# Reading an antibody interface on a plant subtilase-like protein

The target is a subtilase-like protein from a flowering plant, possibly a single domain of it. Its binding site combines a strand surface with two loops, one rich in glutamate and proline, the other in small residues. The binder is an antibody Fv, made of VH and VL domains.

Target sequence: MAQKGTSTVGAGDEEARVHIVYTQPPEEEPEAYHVRTLTSVLGSEEAAREALIYSYSAAANGFSAKLTPKQVVDISNQPGVLQVTPSQNLQLH

Starting antibody: VH: DVHLQESGPGLVKPSQSLSLTCYVTGYSIISDLELTWIRQFPGNKLEWMGYIGPADVLYYNPSLKNRISITRDTSKNQFFLKLNSVTAEDTASYYCAAYFPKGKEITTYWGQGTTLTVSS VL: QIVLTQSPAIMSASPGEKVTLTCSASSTVSIYGMYWYQQKPGSSPKLWIYSASNLASGVPARFSGSGSGTSYSLTISSLEAEDGASYFCHQTYQTPATFGGGTKLEIK

Folding the sequences together gives this model.
Amino acid sequence: MAQKGTSTVGAGDEEARVHIVYTQPPEEEPEAYHVRTLTSVLGSEEAAREALIYSYSAAANGFSAKLTPKQVVDISNQPGVLQVTPSQNLQLH
Amino acid sequence: DVHLQESGPGLVKPSQSLSLTCYVTGYSIISDLELTWIRQFPGNKLEWMGYIGPADVLYYNPSLKNRISITRDTSKNQFFLKLNSVTAEDTASYYCAAYFPKGKEITTYWGQGTTLTVSS
Amino acid sequence: QIVLTQSPAIMSASPGEKVTLTCSASSTVSIYGMYWYQQKPGSSPKLWIYSASNLASGVPARFSGSGSGTSYSLTISSLEAEDGASYFCHQTYQTPATFGGGTKLEIK
């Protein structure tokens, strides 16, 4: 795992960390949309709900979730996903 | 019972900055809240100013983007609004409002508002 | 940004009448992002209807909300004197969130 570019050797590239996923405005109930989007990447609704931290609804289109680096790449390619950024909390390695 | 209350200077001179505080009582984990600053002009028009949500997600109204800052301090149970370079057109009543989803029901809590006058 | 238009700005009606307030959006808004607020003079706005059609806690059953897409309405089935207020539609569907200009409902 030394070959992966995080601050930790081995496990860091596969470790899930909090990200903010910005999306287009949903036409359905926001949390349902967020769970469906995560399910497409994580493989099951159970995994999606475990990874989901918060579904924003009041003025923000998106959600926060724990995602591995590979999952970040995969979810960035999902229809309706505009941007994926690390949570600011991850800057305190 | 959740309660929000705004506090600010009441009067600010043009070109100065205004700073407002939103005090939250009856709820101790404000890092979980979606909080919005809203102002109401003379003539009753409402303007959404900006938003802070969990994980410090921030959105600002583009009309205010270069002048506005929204922050929170979880240890004080407070949210803050700063608006730079004010003019008479910033004279309004300022509100903080929190969205409080509880199950499938949506509740909002608004402060009573605080009036800001920008005058020489 | 999505512009919400409420017209007329002032409406008058008598107790017992059915009143319908309208809100037009410049582009589609999901029902899940459409809200109505009631505001009386000297008070902050109060959530009245959320998700287009759900009454907030404590709102009398004579109120209802409906609509989809670009056309939303708030209806009072039989007007009461206490219903005199300004009513604002509000959308959180697309950032920046916006409010309509409001309709002031005056009781004759």
């Amino acid at each position: 795992m030394a070959q992966k570019g995080t601050s930790t050797v081995g496990a860091g590239d596969e470790e899930a960390r909090v990200h903010i996923v910005y999306t287009q405005p949903p036409e359905e109930e926001p949390e349902a949309y967020h769970v469906r989007t995560l399910t497409s990447v994580l493989g099951s609704e159970e995994a999606a709900r475990e990874a989901l931290i918060y579904s924003y609804s009041a003025a923000a289109n998106g959600f926060s979730a724990k995602l591995t680096p590979k999952q970040v790449v995969d979810i960035s390619n999902q229809p309706g996903v505009l941007q994926v950024t690390p949570s600011q909390n991850l800057q305190l390695h | 019972d959740v309660h929000l209350q705004e506090s600010g200077p009441g009067l600010v001179k043009p070109s100065q900055s205004l700073s407002l505080t939103c005090y939250v009582t009856g709820y101790s984990i404000i890092s979980d809240l979606e909080l919005t600053w809203i102002r109401q002009f003379p003539g009753n028009k409402l303007e959404w100013m900006g938003y802070i949500g969990p994980a410090d997600v921030l959105y600002y109204n583009p009309s205010l983007k270069n002048r506005i800052s929204i922050t929170r301090d979880t240890s004080k149970n407070q949210f803050f609004l700063k608006l730079n370079s004010v003019t008479a057109e910033d004279t309004a009543s300022y509100y903080c409002a929190a969205y409080f989803p509880k199950g499938k029901e949506i509740t909002t809590y608004w402060g009573q508002g605080t009036t800001l006058t920008v005058s020489s | 940004q999505i512009v919400l238009t409420q017209s007329p700005a002032i409406m008058s009606a008598s107790p017992g009448e059915k009143v319908t307030l309208t809100c037009s959006a410049s582009s589609t808004v999901s029902i899940y992002g459409m809200y109505w607020y009631q505001q009386k003079p000297g008070s902050s706005p109060k959530l009245w209807i959320y998700s287009a059609s759900n009454l907030a806690s404590g709102v009398p059953a004579r109120f209802s909300g409906s609509g989809s897409g670009t056309s939303y309405s708030l209806t009072i089935s039989s007007l009461e004197a206490e219903d005199g207020a300004s009513y604002f539609c509000h959308q959180t569907y697309q950032t920046p969130a916006t409010f309509g200009g409001g309709t002031k409902l005056e009781i004759k």

All structures here are modeled, so every effect on binding is a prediction rather than a measurement. Each round makes two mutations in the incumbent, the best design so far. Numbering runs sequentially along each chain, and residues without a VH or VL prefix belong to the target.

## 1. What do VH Pro101 to Val and VL Tyr93 to Trp do?

VH Pro101 grazes Tyr54, while VL Tyr93 packs against Pro25 and hydrogen-bonds to Glu27. The pair is predicted to boost binding and becomes the incumbent.

The valine packs against Tyr54 and bonds to it through its backbone, perhaps using the amide hydrogen that proline lacks. The tryptophan gives up the Glu27 bond but covers Pro25, Pro26 and Glu27. Either could supply the gain.

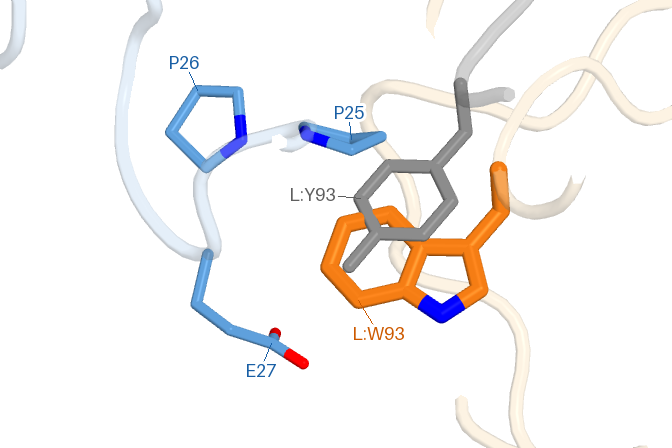
VL Tyr93 to Trp beside Pro25, Pro26 and Glu27, with the old side chain gray, the new one orange and target residues blue. Throughout, dashed lines are the polar contacts of just the one model drawn; the description keeps to bonds found in a majority of the models.

## 2. How do VH Ser31 to Tyr and VH Thr36 to Trp fare?

VH Ser31 hydrogen-bonds to the Asn89 backbone, and VH Thr36 brushes Ala59. Predicted affinity falls.

Neither ring finds a lasting partner. The Asn89 bond disappears, as does one from VL Tyr35 to the Ala58 backbone, so the added bulk may disturb the fit.

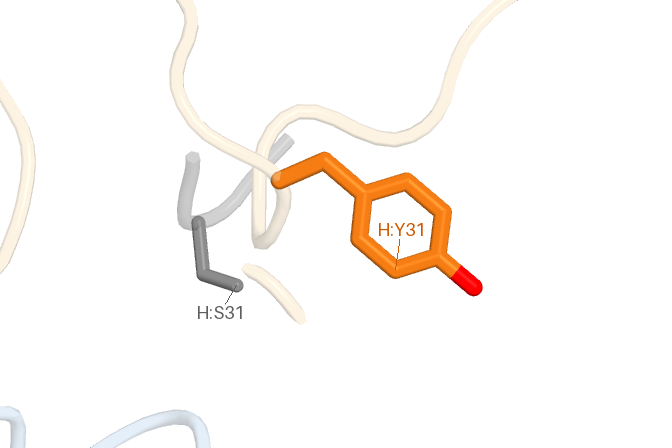
VH Ser31 to Tyr, old binder overlaid on the new pose, with no target residue near enough to draw.

## 3. What about VH Val57 to Tyr and VL Tyr32 to His?

VH Val57 rests on Tyr22, and VL Tyr32 lies along the loop from Glu27 to Pro30. These mutations are predicted to be severely damaging.

The new tyrosine touches Tyr22 and Gln83. The histidine loses Glu27 but bonds to the backbone of Glu28 and Glu29. These contacts do not explain so large a drop.

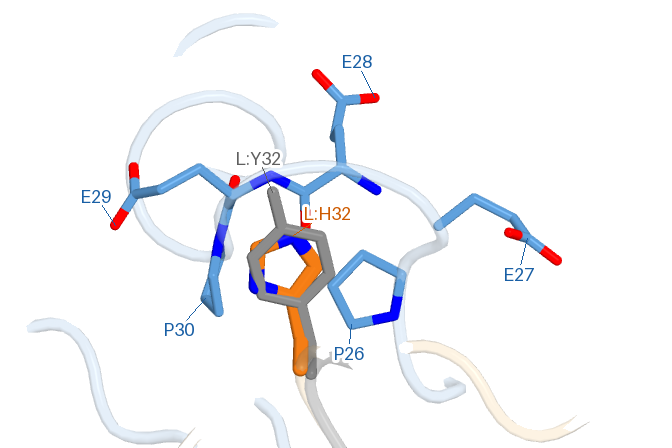
VL Tyr32 to His beside the target loop from Pro26 to Pro30.

## 4. What follows from VH Tyr99 to Phe and VL Tyr35 to Arg?

VH Tyr99 packs against Ala58 and Ala59, while VL Tyr35 bonds to the backbone of Ser57 and Ala58. The change is predicted to diminish binding.

Phenylalanine keeps only Ala58, arginine keeps only Ser57, and VH Val101 loses its bond to Tyr54. A long, charged side chain may suit this uncharged loop poorly, though the two effects are not separated.

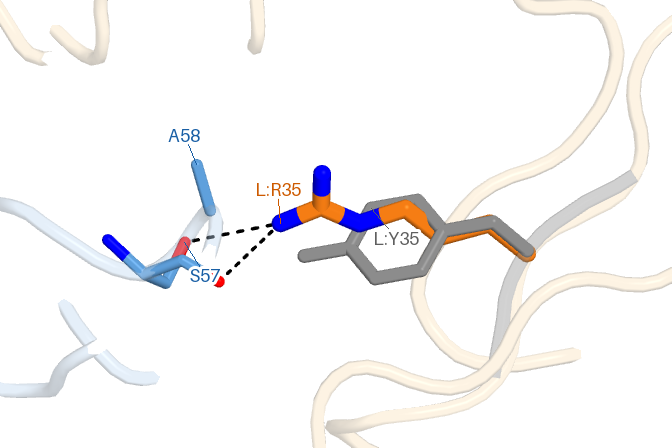
VL Tyr35 to Arg near Ser57 and Ala58, old binder overlaid on the new pose.

## 5. Where do VH Ala55 to Tyr and VL Trp93 to Tyr lead?

VH Ala55 touches Thr85, and VL Trp93 covers Pro25 through Glu27. Predicted affinity rises sharply, giving a new incumbent.

The pose shifts, and VH Tyr55 settles against Val18, Ile20, Ile53, Ser64 and Ser87, a largely hydrophobic patch well suited to a ring. The restored VL Tyr93 regains its Glu27 bond and adds one from its backbone to Asn61. VH Glu34 picks up bonds to Tyr54 and the Ser57 backbone. Covering the patch probably matters, but credit stays with the pair.

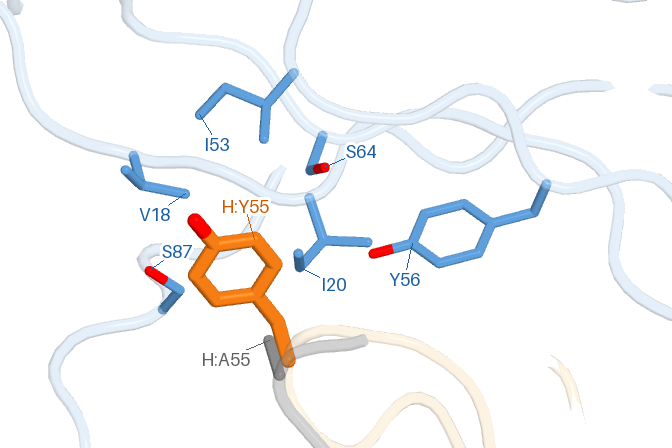
VH Ala55 to Tyr among Val18, Ile20, Ile53, Tyr56, Ser64 and Ser87, old binder overlaid on the new pose.

## 6. What happens with VH Gly53 to Pro and VH Pro54 to Leu?

VH Gly53 skims Tyr56. VH Pro54 packs against Tyr54 and Tyr56, bonding to the latter through its backbone. The combination is predicted to be strongly deleterious.

Both replacements touch Tyr56, but the bond is gone, the pose moves, and VH Tyr55 loses Val18 and Ser64. The original glycine and proline likely shape the turn that positions that ring.

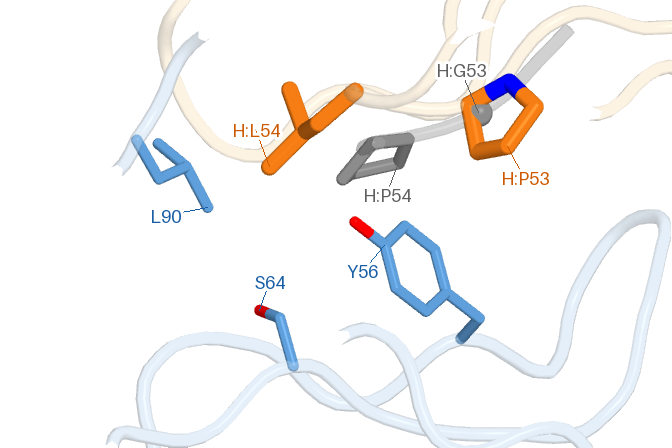
VH Gly53 to Pro and VH Pro54 to Leu near Tyr56, Ser64 and Leu90, old binder overlaid on the new pose.

## 7. What comes of VH Thr107 to Phe and VL Ala97 to Leu?

Neither original residue holds a steady contact with the target. The mutations are predicted to be neutral, so the incumbent stays.

The phenylalanine makes no lasting contact either. The leucine reaches Ala59, but VH Trp48 loses that same contact and VL Thr92 loses its bond to the Ser57 backbone, so gains and losses may cancel.

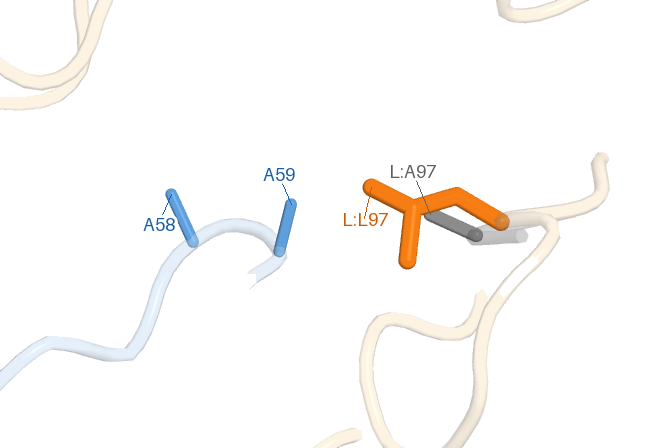
VL Ala97 to Leu beside Ala58 and Ala59.

## 8. How do VH Tyr99 to Leu and VL Thr95 to Leu compare?

VH Tyr99 now lies against Ser57 and Ala58, and VL Thr95 bonds to the Ala59 backbone. Here predicted affinity drops.

VH Leu99 retains only Ala58, while VL Leu95 trades the hydrogen bond for packing on Ala59. A flat ring may cover this loop better than a branched chain, though either mutation could be responsible.

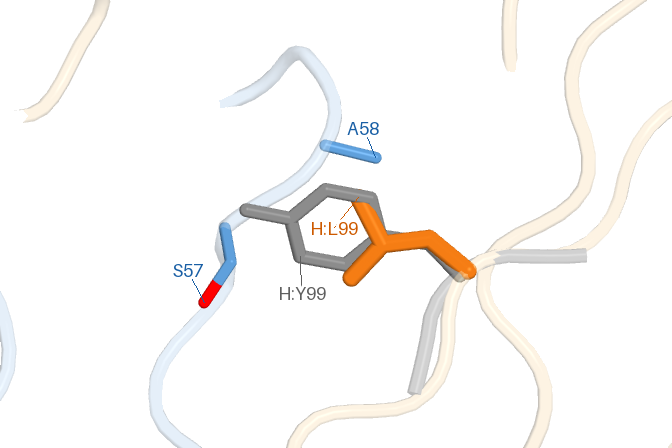
VH Tyr99 to Leu beside Ser57 and Ala58.

## 9. What do VH Asp56 to Asn and VL Tyr32 to Asp bring?

VH Asp56 has no steady partner, whereas VL Tyr32 packs along Glu28, Glu29 and Pro30. The pair is predicted to diminish binding greatly.

The asparagine just reaches Gln88, and the new aspartate only grazes the acidic loop. The pose shifts, costing VH Glu34 its bonds to the Ser57 and Ala58 backbone. Lost ring packing and repulsion from the glutamates are plausible causes.

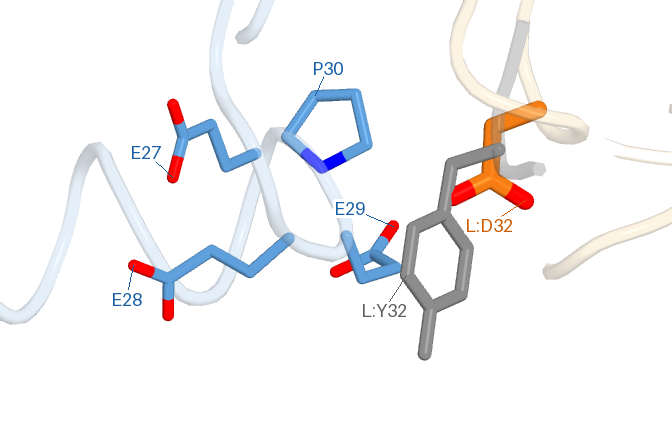
VL Tyr32 to Asp facing Glu27, Glu28, Glu29 and Pro30.

## 10. What results from VH Gly53 to Glu and VH Asp56 to Val?

VH Gly53 lightly touches Tyr56, and VH Asp56 holds no stable contact. Together the mutations are predicted to be highly damaging.

No reliable pose emerges, so contacts offer no explanation. Both rounds that replace this glycine fare badly, hinting that the turn needs its small size or backbone freedom.

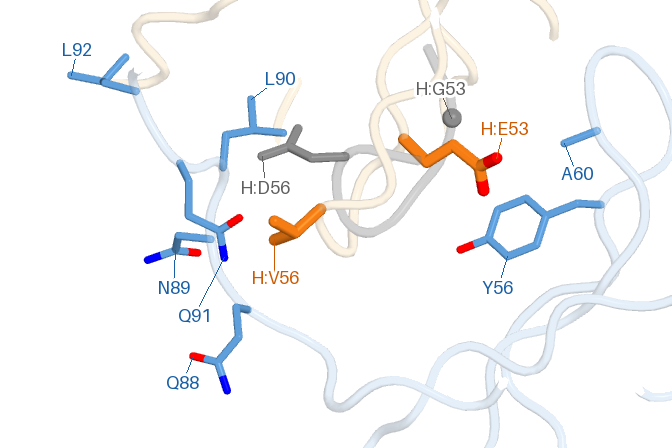
VH Gly53 to Glu and VH Asp56 to Val with Tyr56, Ala60 and Gln88 through Leu92.

## 11. How do VH Tyr59 to Leu and VL Ala97 to Leu play out?

VH Tyr59 packs against Tyr22 and Ala60, while VL Ala97 has no steady contact. This pair is predicted to be beneficial and takes over as the incumbent.

VH Leu59 leaves Tyr22 to sit on Ala59 and Ala60, and VL Leu97 also meets Ala59. Aliphatic side chains suit these small nonpolar residues. The VL mutation brought no net gain in round 7, which points toward VH Leu59 or cooperation between the leucines.

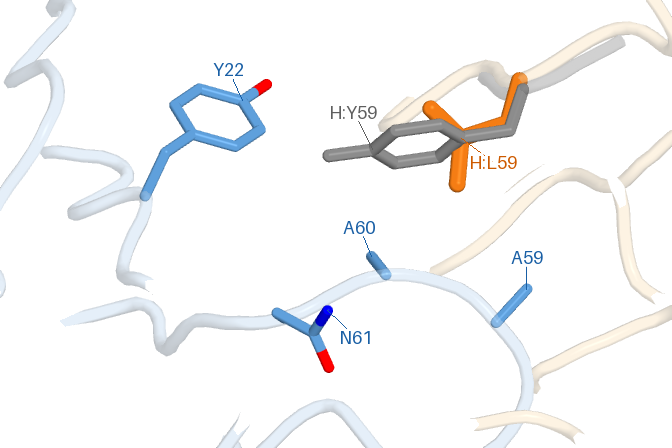
VH Tyr59 to Leu near Tyr22, Ala59, Ala60 and Asn61.

## 12. What about VH Thr107 to Phe with VL Thr95 to Pro?

VH Thr107 has no lasting partner, and VL Thr95 now only brushes Ala59. Predicted affinity holds level, and the incumbent remains.

The phenylalanine again finds nothing, and the proline skims Ala59 and Asn61. Both positions seem peripheral in this design.

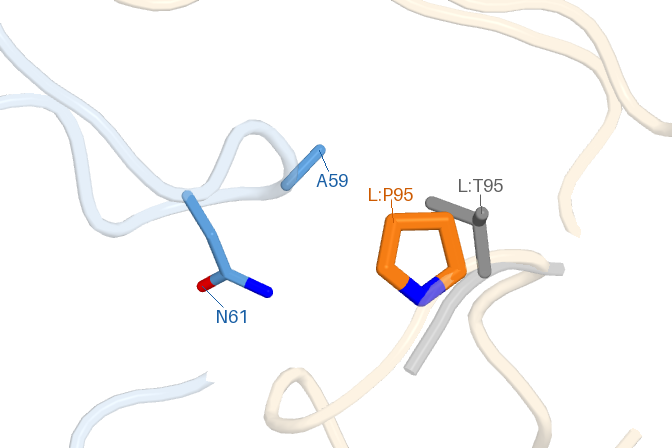
VL Thr95 to Pro near Ala59 and Asn61.

## 13. What do VH Glu34 to Pro and VH Tyr99 to His change?

VH Glu34 bonds to Tyr54 and the backbone of Ser57 and Ala58, and also packs against Tyr56. VH Tyr99 covers Ser57 and Ala58. Predicted affinity falls steeply.

Proline only packs against Tyr54, and histidine only against Ala58. Proline has no carboxylate to accept those hydrogen bonds, which likely accounts for much of the loss.

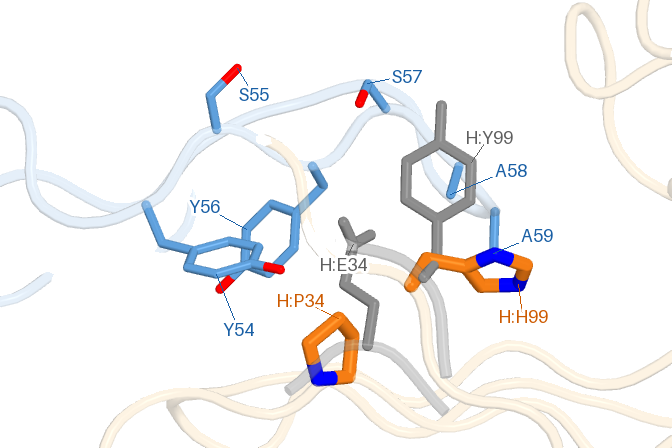
VH Glu34 to Pro and VH Tyr99 to His along Tyr54 through Ala59.

## 14. Where do VL Ser30 to Gly and VL Thr95 to Pro lead?

VL Ser30 grazes Pro26 and Glu27, and VL Thr95 grazes Ala59. The pair is predicted to be tolerated, without displacing the incumbent.

Glycine makes no steady contact, and proline again brushes Ala59 and Asn61. Such light contacts apparently contribute little.

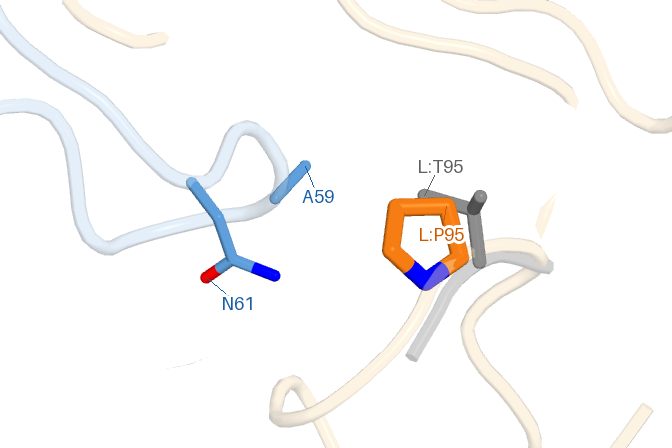
VL Thr95 to Pro alongside Ala59 and Asn61.

## 15. How do VH Tyr51 to Lys and VL Ser30 to Gly fare?

VH Tyr51 packs against Ala58 and Ala59, while VL Ser30 skims Pro26 and Glu27. The change is predicted to be very deleterious.

Lysine keeps Ala59 and bonds to the Ser57 backbone, but both it and VH Glu34 lose Ala58. Since the glycine was tolerated in round 14, lysine is the likelier cause, putting a charge where a ring covered alanines.

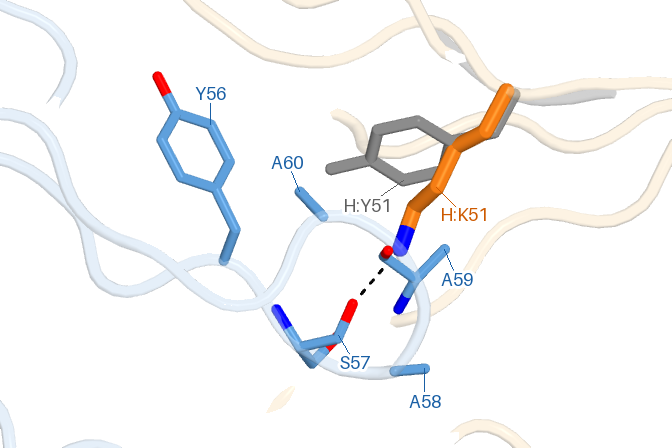
VH Tyr51 to Lys beside Tyr56 through Ala60.

## 16. What comes of VH Tyr99 to Phe and VH Thr108 to Ile?

VH Tyr99 rests on Ser57 and Ala58, and VH Thr108 has no steady contact. The predicted effect is neutral, leaving the incumbent in place.

Phenylalanine preserves both contacts, and isoleucine adds none. The hydroxyl thus seems dispensable here, which casts suspicion on the arginine in round 4.

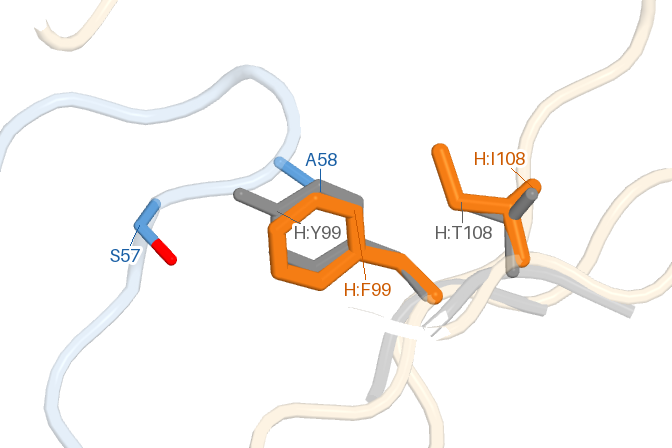
VH Tyr99 to Phe and VH Thr108 to Ile, with Ser57 and Ala58.

## What this target wants

The best design comes from round 11, with a confidently modeled interface and predicted binding far above the start. It carries VH Ala55 to Tyr, VH Tyr59 to Leu, VH Pro101 to Val and VL Ala97 to Leu.

Final antibody: VH: DVHLQESGPGLVKPSQSLSLTCYVTGYSIISDLELTWIRQFPGNKLEWMGYIGPYDVLLYNPSLKNRISITRDTSKNQFFLKLNSVTAEDTASYYCAAYFVKGKEITTYWGQGTTLTVSS VL: QIVLTQSPAIMSASPGEKVTLTCSASSTVSIYGMYWYQQKPGSSPKLWIYSASNLASGVPARFSGSGSGTSYSLTISSLEAEDGASYFCHQTYQTPLTFGGGTKLEIK

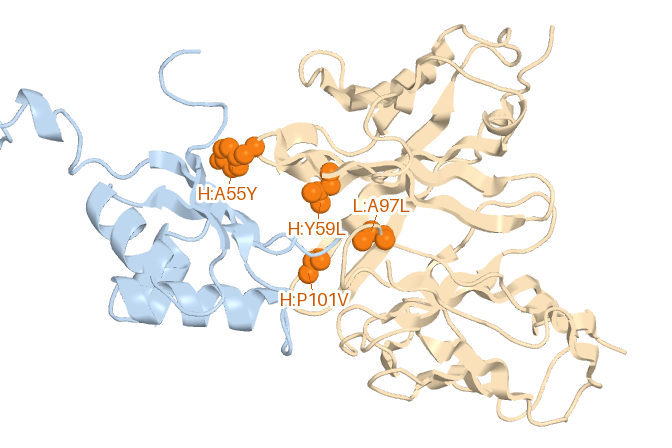
The final complex, target pale blue and binder pale orange, with side chains that differ from the start as orange spheres.

The predictions favor a close grip on the stretch from Tyr54 to Ala60. VH Glu34 supplies hydrogen bonds, VH Tyr51 and a tyrosine or phenylalanine at VH 99 supply flat rings, and leucines at VH 59 and VL 97 meet the alanines. VH Tyr55 covers the hydrophobic patch around Ile20, apparently positioned by VH Gly53 and VH Pro54. Tyrosines at VL 32 and VL 93 hold the glutamate-rich loop.

Although the mutations come in pairs, the predictions argue against reshaping the VH turn, removing the VH Glu34 carboxylate, placing aspartate near the target's glutamates, or swapping the tyrosines at VH 51 and VL 35 for positive charges. Bulk that reaches no target residue brings no predicted benefit.